Reading a binder's contacts, one mutation at a time

An arginine stands out on this target: a positively charged residue on a surface made largely of leucine, isoleucine, valine and alanine. A partner for this surface has to cover the oily ground and also give that charge an answer. The target is a phage gp6-like head-tail connector protein from Veillonella, and the sequence here may be one domain of it. Proteins of this family help join a phage's head to its tail. Every structure and every binding outcome below comes from computer prediction; none has been measured at the bench.

Target sequence: MGKKTLEVLNDKLFAQLDRLEAVDLKDSDALVAEINRTQATVNISRMVVDNAALILRAHMARENAFGSNYEMPDVLQIESGKKE
Starting binder: MKKLIKELKFLYFLFLFIVREIIQVLIRKSEALKASDNKEEAAAIEKLIRKLEIQREEAFEEQEEVLEELDSSDDDDERRRRRRR

Predicted starting complex, target first:
């Protein structure tokens, strides 16, 4: 059931792209709603990307100082493996 | 760690790519609204386009800063060797 955060982010962004393509330009209320949803979706997606970058930078700094004892977030859960 | 850096690069690439695609759709929608003399709706979309362009530029600049920081940590020996002839 659980998807990685990257897959969820990707799905949400593509879904919003599809919605925006399908919006009826004659329906001004629908257009405003999709404009607002687009902004919110991009804002959330940017925060996820920024958070992943911050976590990776913190991981690198602490591994150099303290070793590789940190839990990896799901968005960074990739095949690099844990150091033991 | 190099695999984690590659995944971060992919995450930045995916964000930048999809936001660019969204901007292209918005441009087409704005052009259609202008052609229909719906200037207020077109202006609302153009305002969103400008906001998204700024966010995309900011993310691109941040990607470069983050990756330079990570590459500088790994590439010091290579850079010093390049300064030799």

The arginine is R46 of the target. The starting binder is a small protein whose two long helices both lie against the target. Helix 1 runs a line of oily side chains, among them L4, L8, L11, F15, I18, I22 and L26, along target residues from L56 to L20. Helix 2 adds I45, L48 and L52 over the target's L31, I35 and V42, then turns more polar: E58 forms a salt bridge with R46, and E69 forms one with R57. This design is the first reference. Each round changes the current reference, and a changed design replaces it only if it is predicted to bind better.

What happens with two mutations together, I to K at position 18 and V to S at position 66? Predicted affinity hardly moves, and the reference stays. On helix 1, I18 rests on the target's L13 and F14, while K18 keeps only L13. On helix 2, V66 touches A53 and R57, and S66 hydrogen-bonds to R57 instead. The polar serine may make up for some lost oily contact, but the pair cannot be split into separate effects.

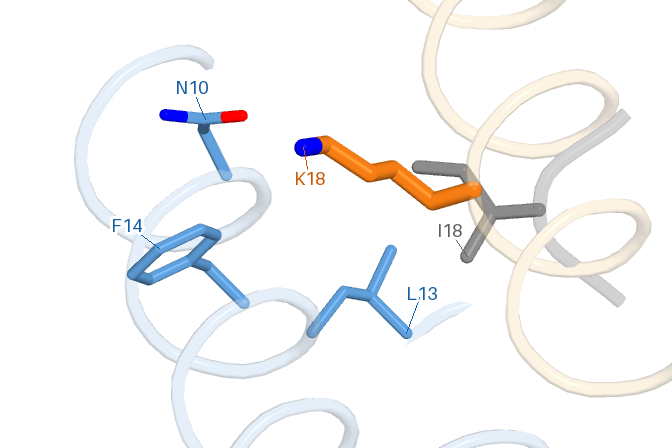
I to K at position 18, near the target's N10, L13 and F14, with the old side chain gray, the new one orange and the target's residues blue. Here and below, any dashes link polar atoms that lie close in one sampled model; the discussion ignores those that don't recur across predictions.

Now take E to P at position 21 with L to K at position 48. How does this pair fare? Computed binding goes down, so neither mutation is kept. P21 still touches the target's L17, as E21 does. L48 on helix 2 covers I35, T38 and Q39, but K48 holds only I35. Elsewhere, E58 loses its salt bridge with R46 and F15 loses V49. A charged lysine is probably a poor replacement for leucine on an oily patch, though proline may also disturb helix 1, and the round does not separate them.

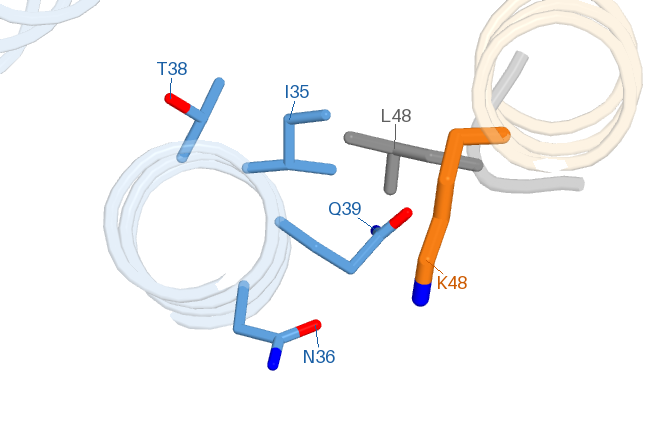
L to K at position 48, near the target's I35, N36, T38 and Q39.

Can shortening an acid matter? Try E to D at position 62, on helix 2. Predicted affinity is about the same, and the reference is unchanged. E62 only grazes the target's R46, whereas D62 forms a salt bridge with it. D62 also comes close to D50 of the target, which carries the same negative charge. Attraction and repulsion may roughly cancel.

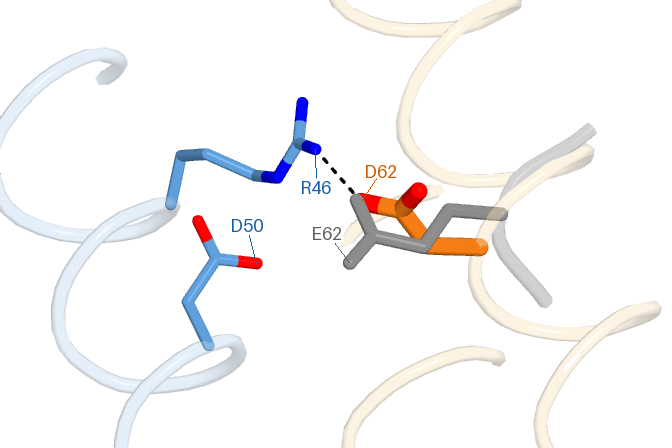
E to D at position 62, near the target's R46 and D50.

What does I to M at position 22 do, in the middle of helix 1? Predicted binding is stronger, and M22 joins the reference. I22 touches only L17 of the target; M22 reaches Q16, L17 and L20. The cost is small by comparison: V25 lets go of L17, and Q55 loses a hydrogen bond to Q39. Because this mutation is alone, the gain belongs to it, and methionine's longer oily side chain is the likely reason.

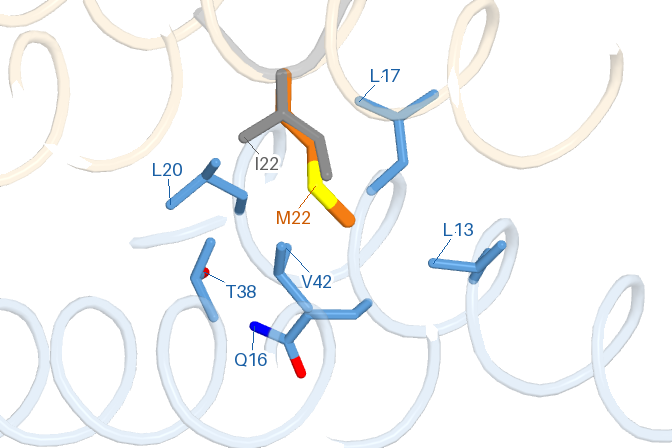
I to M at position 22, near the target's L13, Q16, L17, L20, T38 and V42.

Consider the start of the binder: M to I at position 1, together with E to Y at position 7. Up, down or level? Predicted affinity falls, and both are dropped. I1 actually touches more of the target than M1 does, adding L56 and M60 to H59. E7 has only slight contact with K3 and L6, and Y7 has no lasting contact at all. The extra touches at position 1 do not explain the drop, and the two mutations are not tested apart.

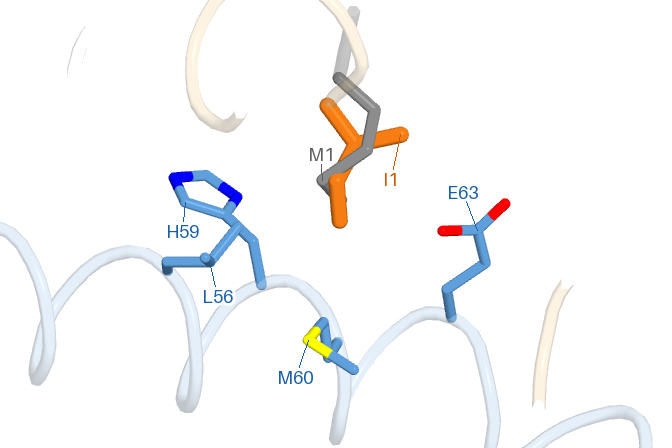
M to I at position 1, near the target's L56, H59, M60 and E63.

Would a bigger oily side chain help at position 32, near the end of helix 1, where A becomes I? Predicted affinity stays level, and the alanine remains. A32 lies just within reach of the target's L25, and I32 makes fuller contact with it. Meanwhile I45 on helix 2 loses its touch on I35. One oily contact gained and another lost would fit a level result.

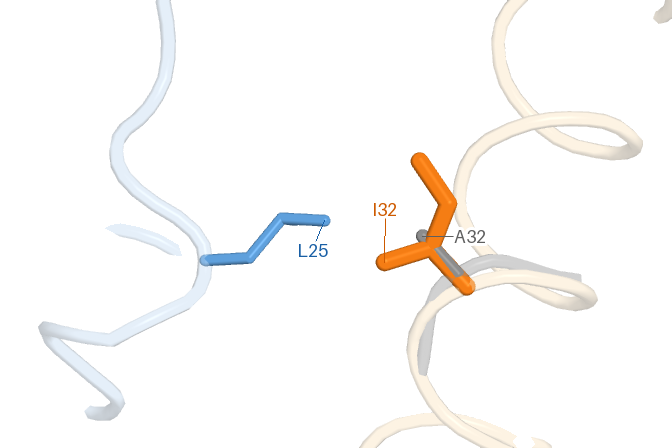
A to I at position 32, near the target's L25.

Next, F to Y at position 10 on helix 1: does one added hydroxyl group count? Computed binding shows no real change, so F10 stays. Both side chains rest on the target's L6, and no other contact shifts. The two rings are nearly the same size, which probably explains the small effect.

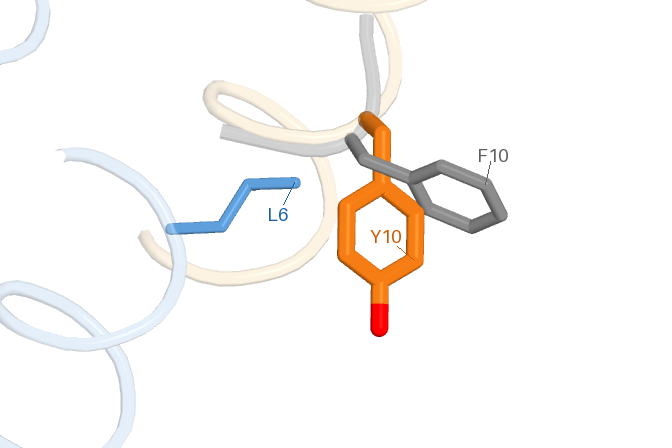
F to Y at position 10, near the target's L6.

What if Q becomes E at position 55, putting a negative charge near R46? The prediction is again roughly even, and Q55 is kept. Q55 hydrogen-bonds to the target's N43. E55 gives that up, touches V42 and forms a salt bridge with R46, but E58 loses its own salt bridge with the same arginine. One acid seems simply to take over from another.

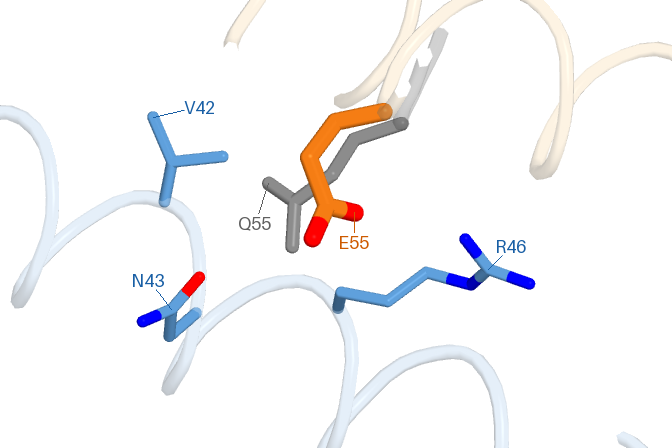
Q to E at position 55, near the target's V42, N43 and R46.

Two leucines on helix 2 change next: L to D at position 52 and L to I at position 70. What becomes of the complex? Predicted affinity drops by a large margin, and the reference keeps both leucines. In the reference, L52 sits on the target's V42, and L70 on L56 and M60. With the pair changed, the model no longer settles on a trustworthy arrangement, so there are no new contacts to read. A charge placed against oily V42 is the likelier culprit, since leucine and isoleucine are so alike, but this round alone cannot prove it.

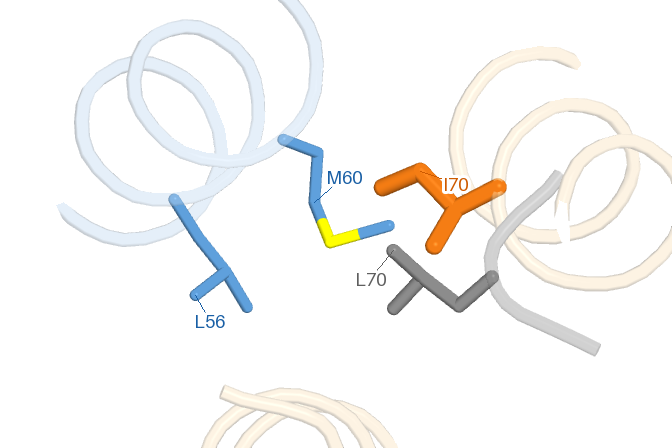
L to I at position 70, near the target's L56 and M60.

Does position 70 tolerate a charge, with L changed to D by itself? Predicted affinity is much the same, and the leucine stays. D70 has no lasting contact with the target, so the touches on L56 and M60 vanish. L4 also leaves L56, and E69 loses its salt bridge with R57, while E7 picks up L6. The contacts do not explain why so much loss costs so little. Still, the result adds to the suspicion about position 52 in the previous round.

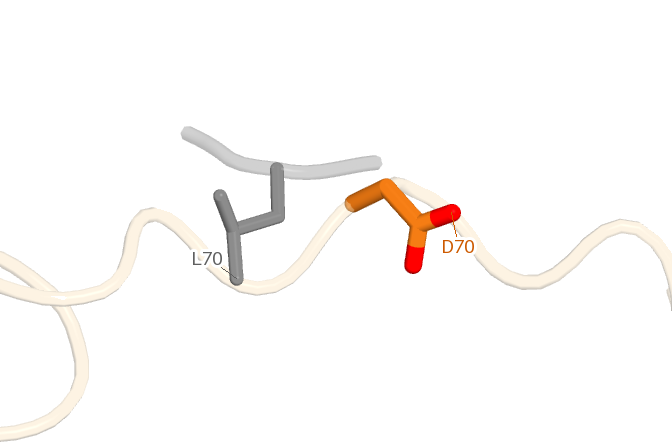
L to D at position 70, with the old binder laid onto the new pose and no target residue close enough to be drawn.

How about trimming two oily side chains at once, L to V at position 14 and L to A at position 70? Predicted binding is neither clearly stronger nor weaker, and the reference stands. L14 on helix 1 covers the target's L9, N10 and L13; V14 keeps only light contact with N10 and L13. A70 holds M60 but not L56. Q55 gains a hydrogen bond to R46, which may offset some of the lost oily contact.

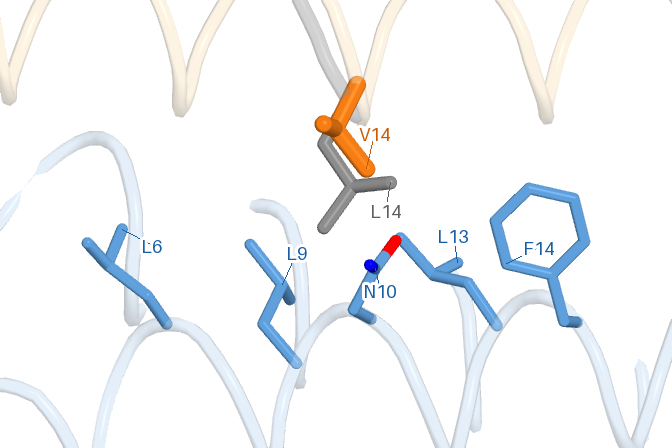
L to V at position 14, near the target's L6, L9, N10, L13 and F14.

Position 32 returns, this time with A to L. Does the shape of the larger side chain matter? Predicted affinity once more stays where it is, and A32 remains. L32 sits firmly on the target's L25, as I32 does, and here nothing else is lost. One fuller contact at this spot seems worth little.

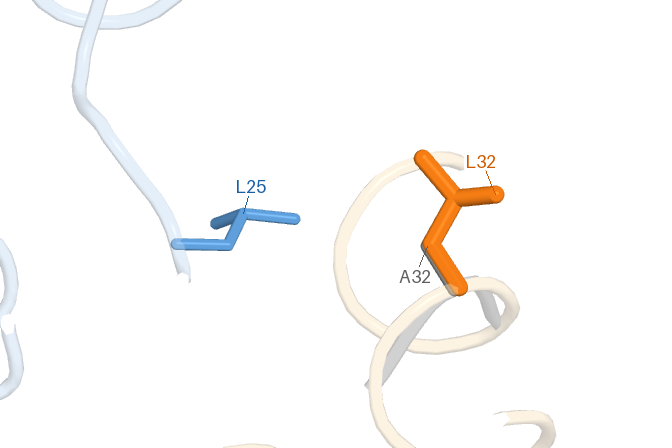
A to L at position 32, near the target's L25.

What do K to H at position 29 and E to D at position 62 do together? Predicted affinity rises, and both enter the reference. K29's side chain hydrogen-bonds to the backbone of the target's E21; H29's bonds to the backbone of L20 and still touches E21 and L25. D62 trades E62's salt bridge with R57 for one with R46, again close to D50, while E65 forms a new salt bridge with R57. Both arginines thus have an acid facing them, a plausible source of the gain. E to D at position 62 made little difference by itself in the earlier reference, and H29 is never tried alone, so the credit belongs to the pair.

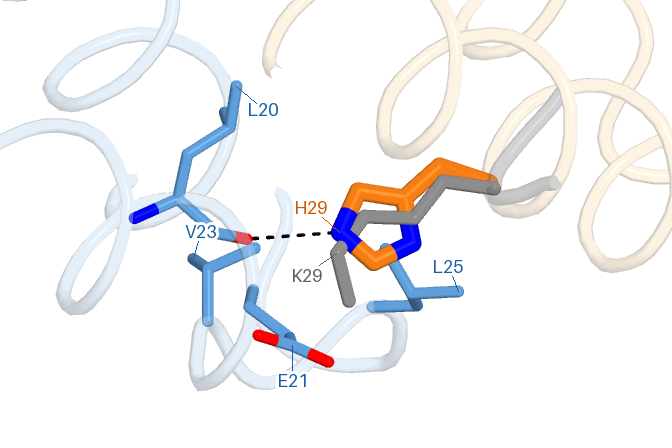
K to H at position 29, near the target's L20, E21, V23 and L25.

The pair L to V at position 14 and L to A at position 70 comes back, now on the new reference. Is the answer the same as before? Predicted affinity is lower this time, and both leucines stay. V14 again has only slight contact with N10 and L13, and A70 has only slight contact with L56 and M60. M1 also leaves L56, and H29 leaves E21, though I18 gains L17. Less oily surface on the target is a reasonable explanation, but which mutation matters more remains open.

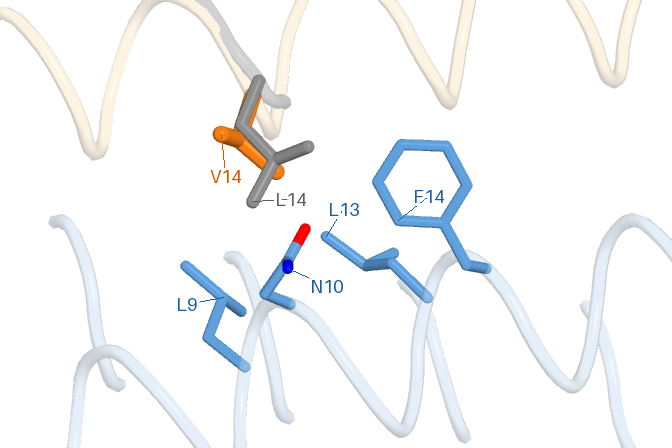
L to V at position 14, near the target's L9, N10, L13 and F14.

On helix 2, I becomes V at position 45 and K becomes N at position 51. Where does that leave the design? Computed binding is nearly unchanged, and the reference carries on. V45 keeps the target's L31 but loses I35. N51 hydrogen-bonds to Q39, which K51 only brushes. A polar gain may balance a small oily loss.

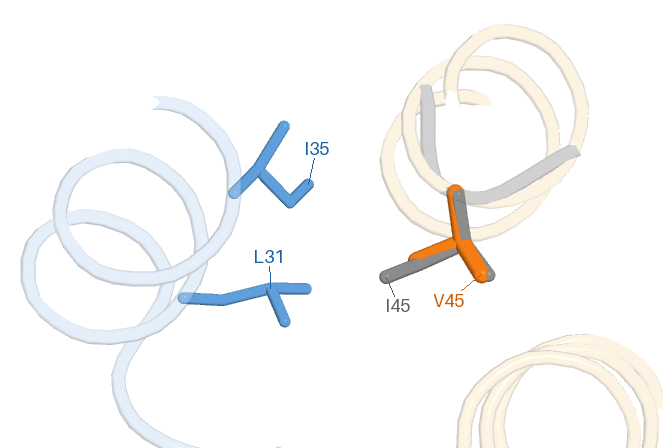
I to V at position 45, near the target's L31 and I35.

What does a small polar side chain do in the oily stretch of helix 1, with L to S at position 11? Predicted binding is weaker, and L11 stays. L11 rests on M1 and L6 of the target, and S11 keeps only L6. Nearby, the binder's L4 loses H59, E7 loses L6 and L8 loses L56, though M22 gains V42 and E69 gains R57. Since this is a single mutation, the drop is its own, and serine's small, polar side chain probably suits this oily spot badly.

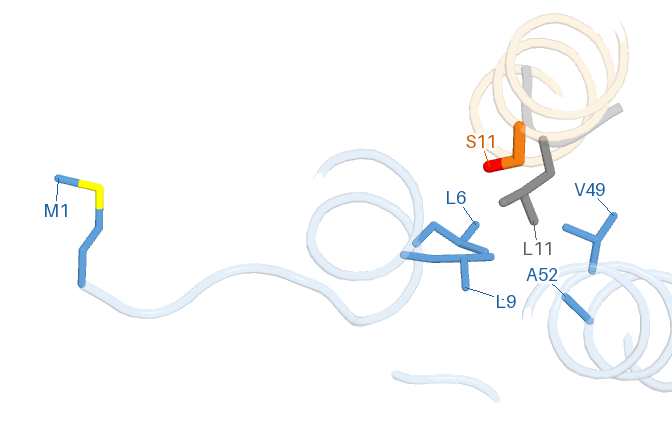
L to S at position 11, near the target's M1, L6, L9, V49 and A52.

Is there room for a large ring at position 66, where V becomes Y? Predicted affinity decreases, and the valine is retained. V66 only skims L56 and R57, while Y66 sits against A53 and R57, and the binder's M1 gains E63. More contact goes with a worse prediction, so the contacts do not explain it; the ring's bulk may be the trouble.

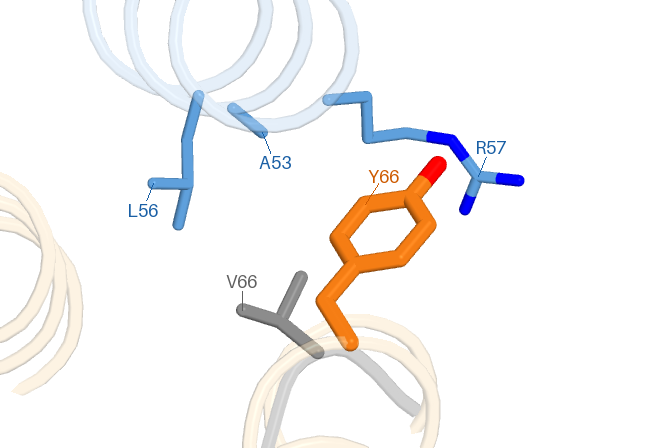
V to Y at position 66, near the target's A53, L56 and R57.

What if the acid at position 58 disappears, with E to G there and R to K at position 20? Predicted affinity is essentially level, and the reference is kept. Position 20 has no lasting contact with the target either way. E58's salt bridge with R46 is lost, leaving G58 only a faint touch. Q55, however, now hydrogen-bonds to R46, and K51 bonds to Q39. Since D62 still pairs with R46, the arginine is not left without an acid, which may soften the loss.

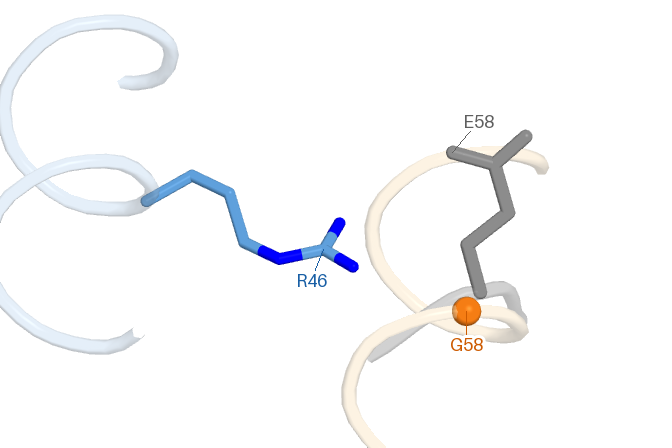
E to G at position 58, near the target's R46.

And two light trims, I to V at position 5 and I to T at position 49? The prediction barely shifts, and the reference remains as it is. V5 still touches the target's L56, just as I5 does, and position 49 has no lasting contact before or after. Little changes at the interface, which fits the outcome.

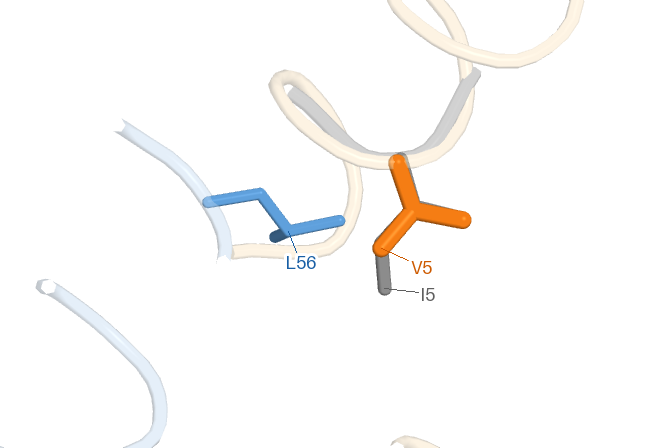
I to V at position 5, near the target's L56.

The reference that remains is the best design overall. It differs from the start by I to M at position 22, K to H at position 29 and E to D at position 62, and its predicted affinity is far higher than the starting design's.

Final binder: MKKLIKELKFLYFLFLFIVREMIQVLIRHSEALKASDNKEEAAAIEKLIRKLEIQREEAFEDQEEVLEELDSSDDDDERRRRRRR

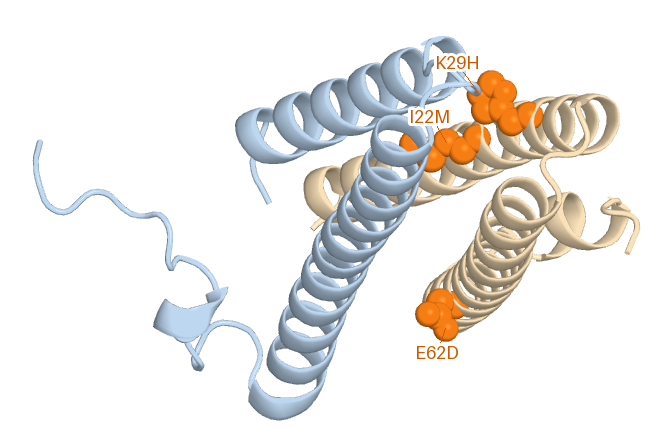
The whole final complex, with the target pale blue, the binder pale orange and the side chains that differ from the start shown as orange spheres.

What does this target want from a binder? The predictions favor an oily face on helix 1. Position 22 benefits from a long, flexible oily side chain, because methionine over the target's Q16, L17 and L20 does better than isoleucine. Position 11 should stay oily, as serine there weakens the prediction. On helix 2, L52 over V42 is best left oily: its change to aspartate came with the largest drop, though in company with a change at position 70.

The charges matter as a group. R46 does well with an acid opposite it, and positions 55, 58 and 62 can each supply one, so no single acid looks essential. Histidine at 29 and aspartate at 62 are favored together, with their separate shares unknown.

Some places forgive change. Positions 10 and 32 accept the similar or larger oily and aromatic side chains tried there, with no gain. Position 70 accepts aspartate alone, yet trimming it along with position 14 gives a level result in one reference and a weaker one in the next, so keeping both leucines is the safer choice. At position 66, avoid a bulky ring. Be wary, too, of proline at 21 with lysine at 48, and of isoleucine at 1 with tyrosine at 7; each pair lowers the prediction, and neither has been untangled.